The target is a bacterial protein containing a DUF7352 domain. Its site for the binder, a nanobody (VHH) of 113 residues, is a patch of strands and neighbouring loops.

Target sequence: MKKTIWKYAVLIQDTQKIEMPKGAKLLTVQVQRGIAFIWAMVNPMNTEVERIIKMVGTGHDLSEQIMGDYIGTFQINNEWGGLVFHVFDGGEK

Starting nanobody: DVQLVESGGGLVQPGGSLRLSCAASESDIYIYTMAWYRQGPGEQRELVAVINSAGNAGYADSVKGRFTISRDNAKNMVYLLMSNLRPEDTAVYYCNRGRNGPWGQGTQVTVSS

A model of the two together, with the target as the first chain:
Amino acid sequence: MKKTIWKYAVLIQDTQKIEMPKGAKLLTVQVQRGIAFIWAMVNPMNTEVERIIKMVGTGHDLSEQIMGDYIGTFQINNEWGGLVFHVFDGGEK
Amino acid sequence: DVQLVESGGGLVQPGGSLRLSCAASESDIYIYTMAWYRQGPGEQRELVAVINSAGNAGYADSVKGRFTISRDNAKNMVYLLMSNLRPEDTAVYYCNRGRNGPWGQGTQVTVSS
Repeated sequence: MKKTIWKYAVLIQDTQKIEMPKGAKLLTVQVQRGIAFIWAMVNPMNTEVERIIKMVGTGHDLSEQIMGDYIGTFQINNEWGGLVFHVFDGGEK
Repeated sequence: DVQLVESGGGLVQPGGSLRLSCAASESDIYIYTMAWYRQGPGEQRELVAVINSAGNAGYADSVKGRFTISRDNAKNMVYLLMSNLRPEDTAVYYCNRGRNGPWGQGTQVTVSS
């Protein structure tokens, strides 16, 4: 079975579901041309499942949340400043 | 689920080409990974090509280099360009999200001289 690295666009929201091949390994998050992407190591031929992606801003209270493994942090900048988001792997559903 | 309609199948000689189309009726398929599957006579259905929302594509070894999956998100269309067709490519071809069903009627491709 072959593995490769694919990217997936992510929205800025607390929790979202992204369809990915089962068993994907999430690698990092970065911004390209104003869009946040997650890169993942995947086997493209595996059945698609929902992957839960969570993100939070700096300073948010996480006392009662299950976040999962950390993927990375990205910034969205504009003329007046930027927003910073921390992205976590919520697992397969 | 998105309603998907496959078309473009037919009878073709070995070495020929066909372009299959998959039309979505209403949904925004651009956010989903889309795939083509096929089922030959007496065979189990198999995934042949897949394309994610960012345009990254993958292929089964049996079709790599001969088939090209593409998408036109503005038109809610997914395509499979099949080249250098062989008798073993004879199958009903199905378009779906990469979730292995549920299945529509598909479009028949028959490769025979």

The site includes target W6, K7, Y8, E19 and E48 in strands, and target P44 and M45 in a loop. Residues not marked as the target's belong to the binder, and numbering runs sequentially along each chain, not by an antibody scheme. Every structure and binding effect here is computed rather than measured. Each mutant is compared with the parent sequence, the best design up to that point.

## Mutant 1

Problem: Y32 in CDR1 rests against target E19, G58 in CDR2 grazes target W6, P44 and M45, and G98 in CDR3 shares a backbone hydrogen bond with target E48. Is binding predicted to be worse or better with Y32->H/G58->A/G98->R?

Solution: Better, and this becomes the parent sequence. H32 hydrogen-bonds to target E19, and A58 packs against target W6 and P44. R98 trades the old bond for one to the target M45 backbone and lies against target E48. T33 gains a backbone hydrogen bond to target E19, while V50 loses its packing with target W6 and R99 its salt bridges to target E19 and E50. The gains apparently outweigh the losses, though no single mutation can be credited.

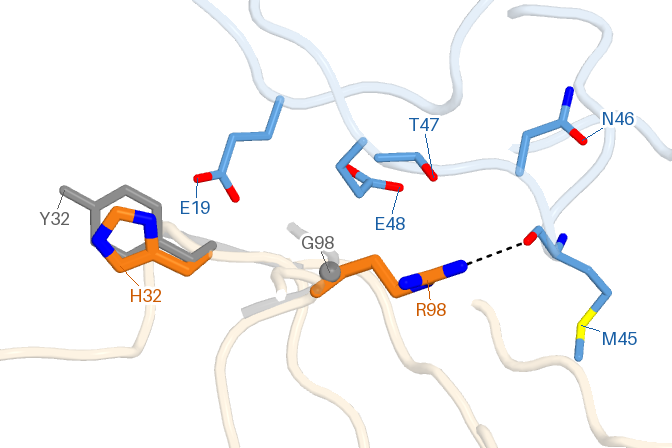
G98->R and Y32->H near target E19, M45 and E48, with old side chains gray, new ones orange and target residues blue. The close-ups each come from a single predicted structure, whose polar contacts are dashed; the discussion ignores those that don't recur across predictions.

## Mutant 2

Problem: N52 in CDR2 sits against target W6 and Y8 and hydrogen-bonds to the target K7 backbone. What's the verdict on N52->G?

Solution: Unfavourable, with far weaker predicted binding. G52 only brushes target W6, and although V50 regains its packing there, A58 loses its own. Asparagine's small amide probably suits this strand because it can bond to the backbone while fitting beside the aromatic rings.

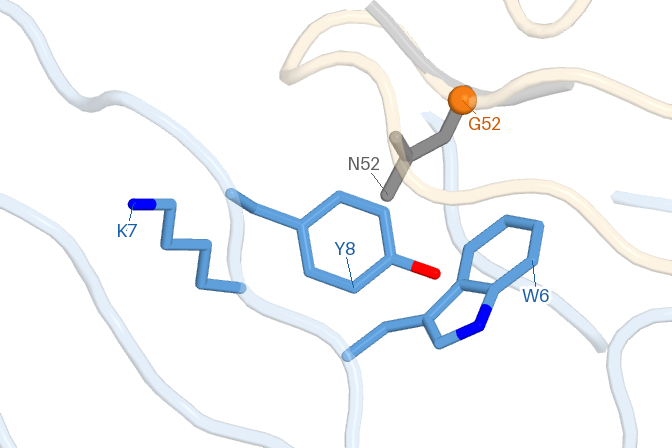
N52->G beside target W6, K7 and Y8.

## Mutant 3

Problem: S53 in CDR2 has no lasting contact with the target. Suppose you are deciding whether to order S53->P. Should it bind better or worse than the parent sequence?

Solution: Better; predicted binding improves, and P53 is carried forward. It makes no lasting contact either. Elsewhere, V50 replaces A58 against target W6, R98 adds a hydrogen bond to the target N46 backbone, and T33 loses its bond to target E19. Proline restricts the backbone, so it may hold CDR2 in a useful shape.

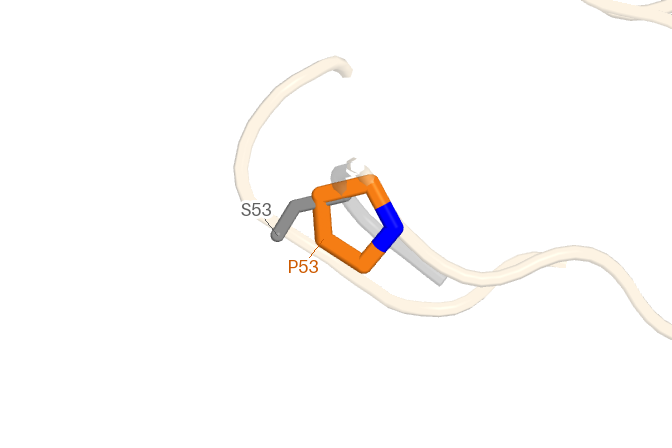
S53->P, with no target residue near enough to draw.

## Mutant 4

Problem: In CDR2, V50 contacts target W6 and P44, N52 contacts target W6 and bonds to the target K7 backbone, and A57 grazes target W6. Would V50->F/N52->K/A57->V likely compromise the binder's hold?

Solution: Yes, the predicted hold is far weaker, and no reliable bound arrangement emerges. Losing the N52 amide is a plausible cause, given mutant 2, and phenylalanine may crowd position 50, but the effects cannot be separated.

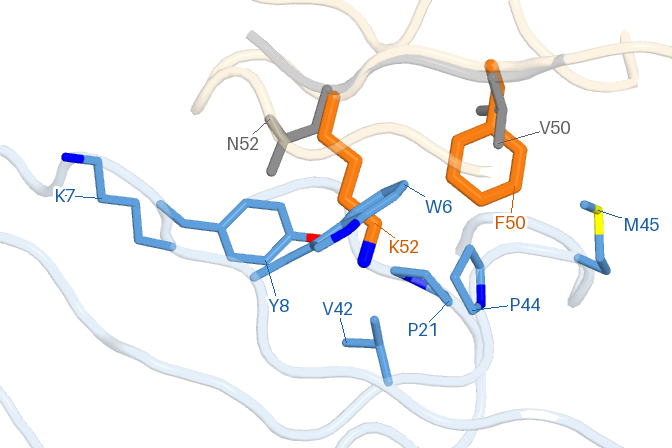
N52->K and V50->F laid onto the parent's pose, near target W6, K7, Y8 and P44.

## Mutant 5

Problem: A57 makes only glancing contact with target W6. Any binding penalty from A57->Y?

Solution: None is predicted, and no bonus either, so the parent sequence stays. Y57 also just grazes target W6. That so large a ring changes so little suggests this side chain points mostly away from the interface.

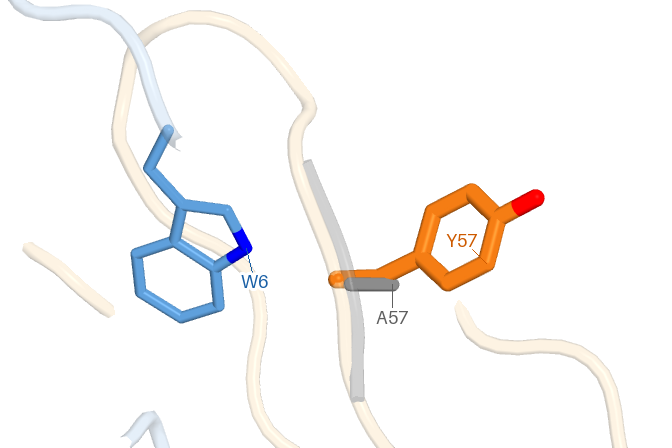
A57->Y beside target W6.

## Mutant 6

Problem: N56 in CDR2 rests on target W6 and bonds to the target K7 backbone, while A57 skims target W6. R98 bonds to the backbone of target M45 and N46 and lies against target E48. Is binding expected to be worse or better with N56->T/A57->E/R98->Y?

Solution: Far worse, and the binder cannot be placed with confidence. Two side chains that bond to the target's backbone are replaced together, which probably matters more than the change at peripheral position 57.

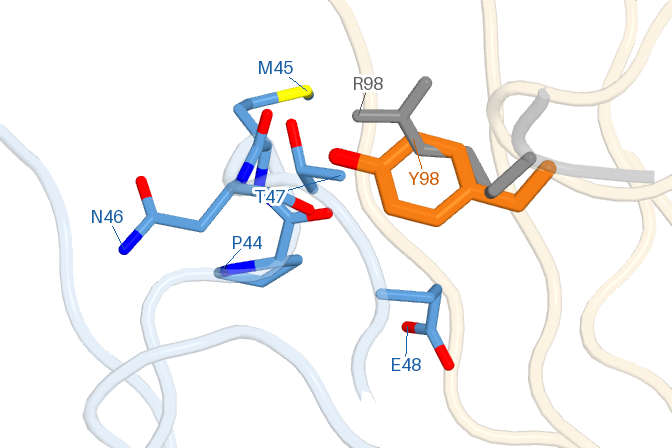
R98->Y laid onto the parent's pose, beside target P44 through E48.

## Mutant 7

Problem: T33 in CDR1 touches target E48, N56 engages target W6 and the target K7 backbone, and R97 in CDR3 forms a salt bridge with target E19. What's the verdict on T33->Q/N56->I/R97->K?

Solution: Strongly unfavourable for predicted binding, with no dependable model of the complex. Isoleucine has no side-chain hydrogen bond to offer, lysine keeps arginine's charge but not its geometry, and glutamine needs more room than threonine. Any of these could contribute.

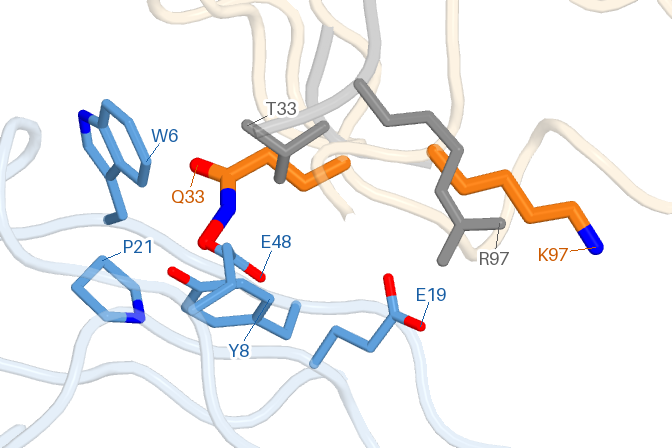
T33->Q and R97->K near target W6, Y8, E19 and E48.

## Mutant 8

Problem: H32 hydrogen-bonds to target E19, T33 touches target E48, and A57 brushes target W6. If you order H32->N/T33->M/A57->Q, should you expect better or worse binding?

Solution: Worse; predicted binding drops sharply, and the binder's placement is uncertain. Since position 57 tolerates tyrosine, suspicion falls on CDR1, where asparagine may not reach target E19 and methionine may be too long.

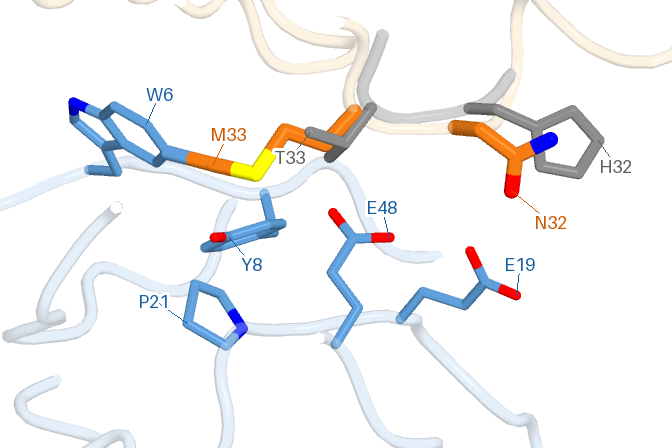
T33->M and H32->N near target W6, Y8, E19 and E48.

## Mutant 9

Problem: H32 bonds to target E19, T33 meets target E48, and N56 holds target W6 and the target K7 backbone. Would H32->N/T33->K/N56->Y likely compromise the binder's hold?

Solution: Yes, severely, by prediction. No trustworthy structure is available to show why. Lysine might seem suited to the nearby target glutamates, but any attraction is apparently outweighed by poor fit or by lost hydrogen bonds at positions 32 and 56.

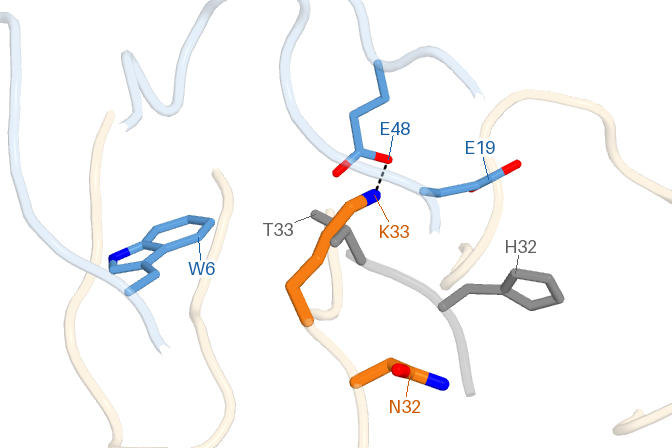
T33->K and H32->N near target W6, E19 and E48.

## Mutant 10

Problem: I29 and I31 in CDR1 have no persistent target contact, and A57 grazes target W6. Any binding penalty from I29->F/I31->L/A57->T?

Solution: None; it's a predicted bonus, and all three join the parent sequence. F29 still makes no persistent contact, L31 brushes target E19, and T57 grazes target W6. Framework L47 and CDR2's V50 now pack against target M1, while T33 eases off target E48. A small shift in how the binder sits may be responsible, since the mutated residues' own contacts do not explain the gain.

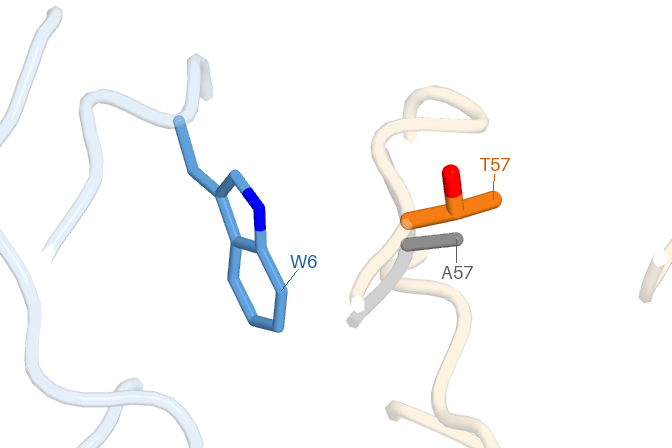
A57->T beside target W6.

## Mutant 11

Problem: V50 nestles against target M1 and W6, Y59 in CDR2 skims target M1, and R97 pairs with target E19. Is modelled binding worse or better with V50->Y/Y59->L/R97->Y?

Solution: Far worse, with no convincing bound arrangement. Tyrosine cannot keep the salt bridge at 97, and a ring at 50 may crowd the interface, as suspected for mutant 4. Neither explanation is tested alone.

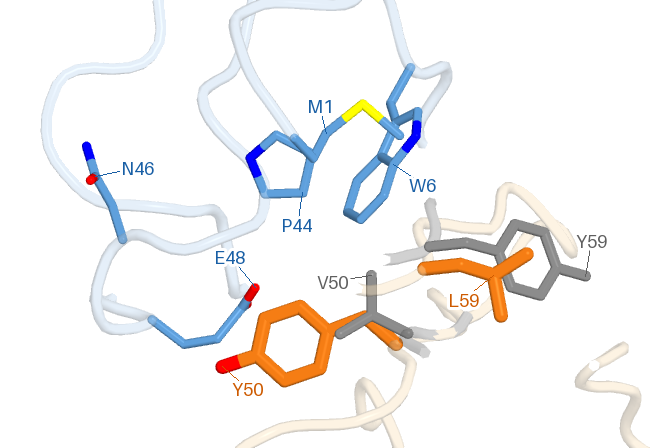
V50->Y and Y59->L near target M1, W6 and P44.

## Mutant 12

Problem: A58 sits against target M1 and P44, R97 pairs with target E19, and R98 contacts target E48 and the target M45 backbone. What's the verdict on A58->V/R97->D/R98->N?

Solution: Unfavourable, with far weaker computed binding and no reliable placement. Removing two positive charges and adding a negative one near the target's glutamates probably turns attraction into repulsion. The share due to V58 is unknown.

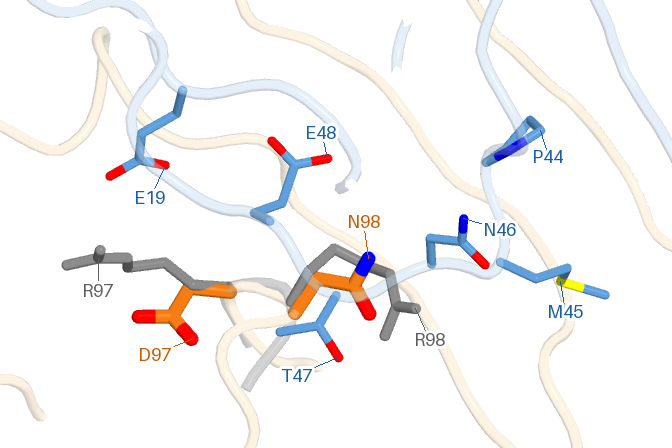
R98->N and R97->D near target E19, M45 and E48.

## Mutant 13

Problem: R98 hydrogen-bonds to the target M45 backbone and lies along target E48. You are considering an order for R98->S. Should it bind better or worse than the parent sequence?

Solution: Worse; predicted binding drops. S98 makes no lasting contact. R99 picks up the bond to the target M45 backbone, and T33 regains contacts with target E19 and E48, but these do not make up the loss. Arginine's reach, and perhaps its charge, seem to matter here.

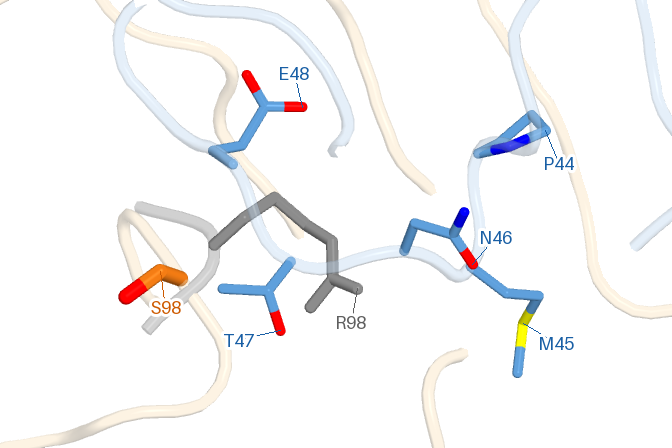
R98->S beside target P44 through E48.

## Mutant 14

Problem: T33 lightly touches target W6, E19 and E48, A58 rests against target M1 and P44, and Y59 skims target M1. Would T33->I/A58->P/Y59->F likely compromise the binder's hold?

Solution: Yes, the predicted loss is large, and the complex cannot be modelled with confidence. Proline may distort the backbone at 58, or isoleucine may sit badly beside the target's glutamates. Every mutant replacing T33 fares far worse, but each carries other mutations too.

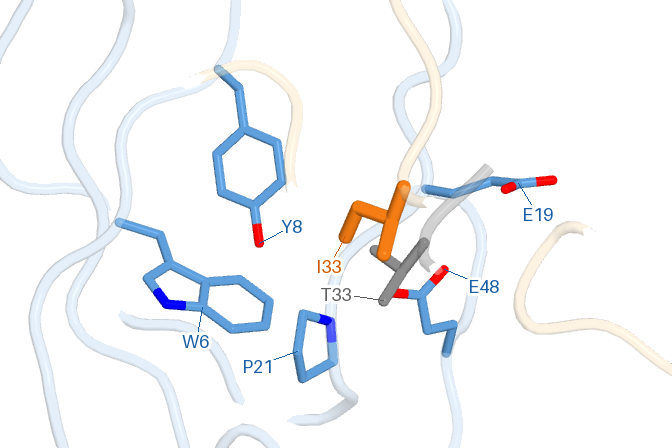
T33->I near target W6, Y8, E19 and E48.

## Mutant 15

Problem: N56 lies against target W6 and hydrogen-bonds to the target K7 backbone. Any binding penalty from N56->Q?

Solution: Yes, a penalty is predicted. Q56 keeps both contacts and even adds a bond to the target I5 backbone, and T33 regains its packing with target E48. However, L47, V50 and A58 all lose theirs with target M1. The longer side chain may nudge the binder off that hydrophobic contact, at a cost the extra bond does not repay.

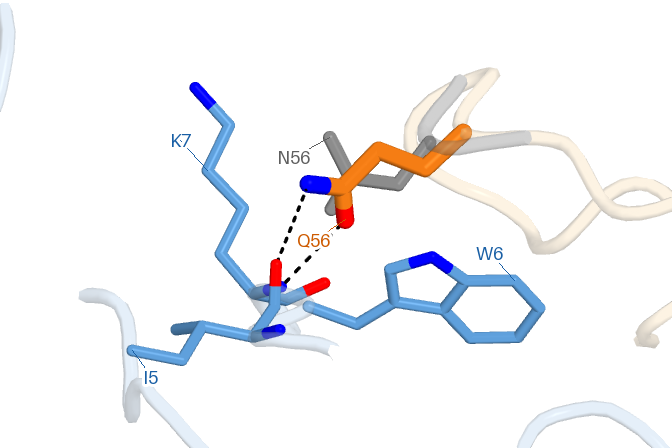
N56->Q beside target I5, W6 and K7.

## Mutant 16

Problem: R98 reaches the target M45 backbone and rests against target E48. Is predicted binding worse or better with R98->A?

Solution: Worse. A98 makes only a backbone hydrogen bond with target E48, as the original glycine does. T33 regains packing with target E48, while A58 loses it with target M1. Together with serine's result, this suggests that small residues cannot replace arginine's side-chain contacts.

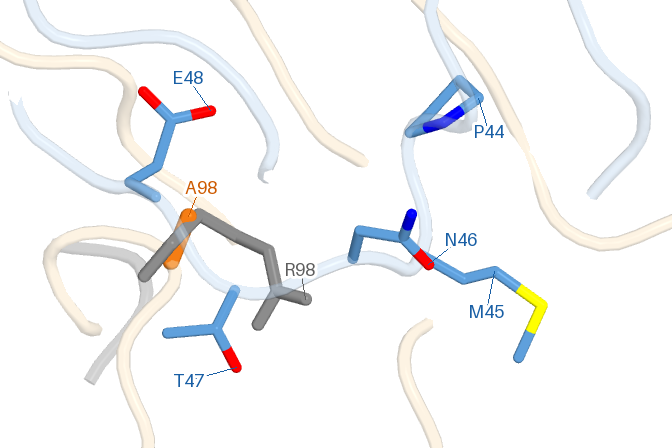
R98->A beside target P44 through E48.

## Mutant 17

Problem: P53 brushes target Y8, N56 engages target W6 and the target K7 backbone, and T57 grazes target W6. What's the verdict on P53->S/N56->Q/T57->A?

Solution: Unfavourable, with far weaker predicted binding. S53 and A57 make only glancing contacts. Q56 again adds a bond to the target I5 backbone while the packing around target M1 disappears, and framework K64 comes near the like-charged target K2. The loss exceeds that of N56->Q alone, plausibly in part because the benefit of P53 is undone.

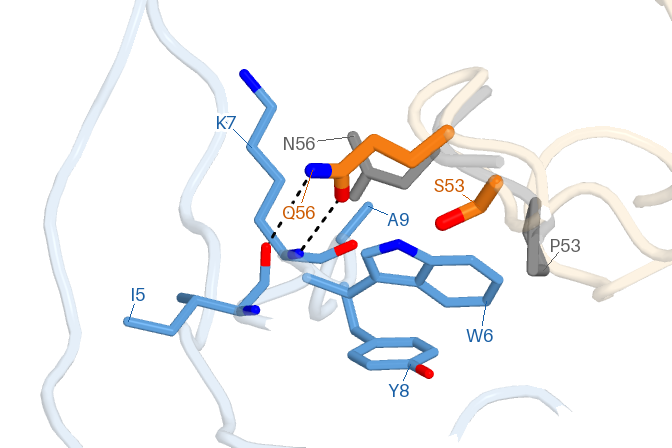
N56->Q and P53->S beside target I5 through A9.

## What the target wants

The best design is mutant 10, which carries I29->F/I31->L/Y32->H/S53->P/A57->T/G58->A/G98->R. It is predicted to bind far better than the starting nanobody, through a confidently modelled interface.

Final sequence: DVQLVESGGGLVQPGGSLRLSCAASESDFYLHTMAWYRQGPGEQRELVAVINPAGNTAYADSVKGRFTISRDNAKNMVYLLMSNLRPEDTAVYYCNRRRNGPWGQGTQVTVSS

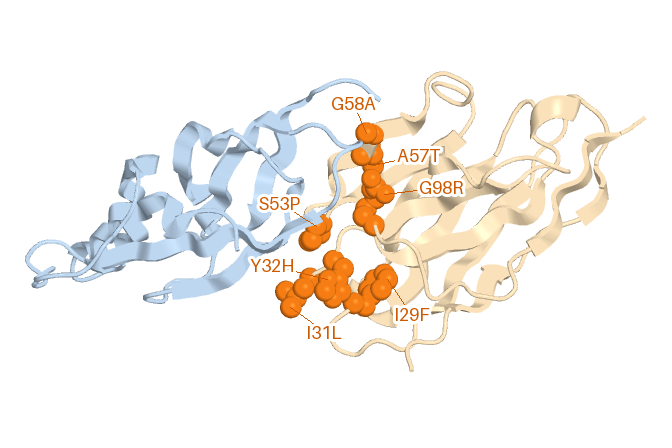
The whole final complex, with the target pale blue, the binder pale orange and side chains that differ from the start as orange spheres.

The predictions favour short amides at 52 and 56, where asparagines bond to the target K7 backbone and lie against target W6. They also favour proline at 53 and arginine at 98, which spans target E48 and the target M45 backbone. Single mutations support all four choices.

On less direct evidence, they favour a hydrogen-bonding H32 and a positive R97 facing target E19, with a small T33 alongside. The aliphatic L47, V50 and A58 together cover target M1, W6, P44 and M45, and A54 rests against target K7. Position 57 appears tolerant.

The predictions argue against removing the side chain at 52, lengthening it at 56 or shrinking it at 98. Bulk at 33, 50 or 58 and replacement of R97 also look risky, although these appear only in combination with other mutations.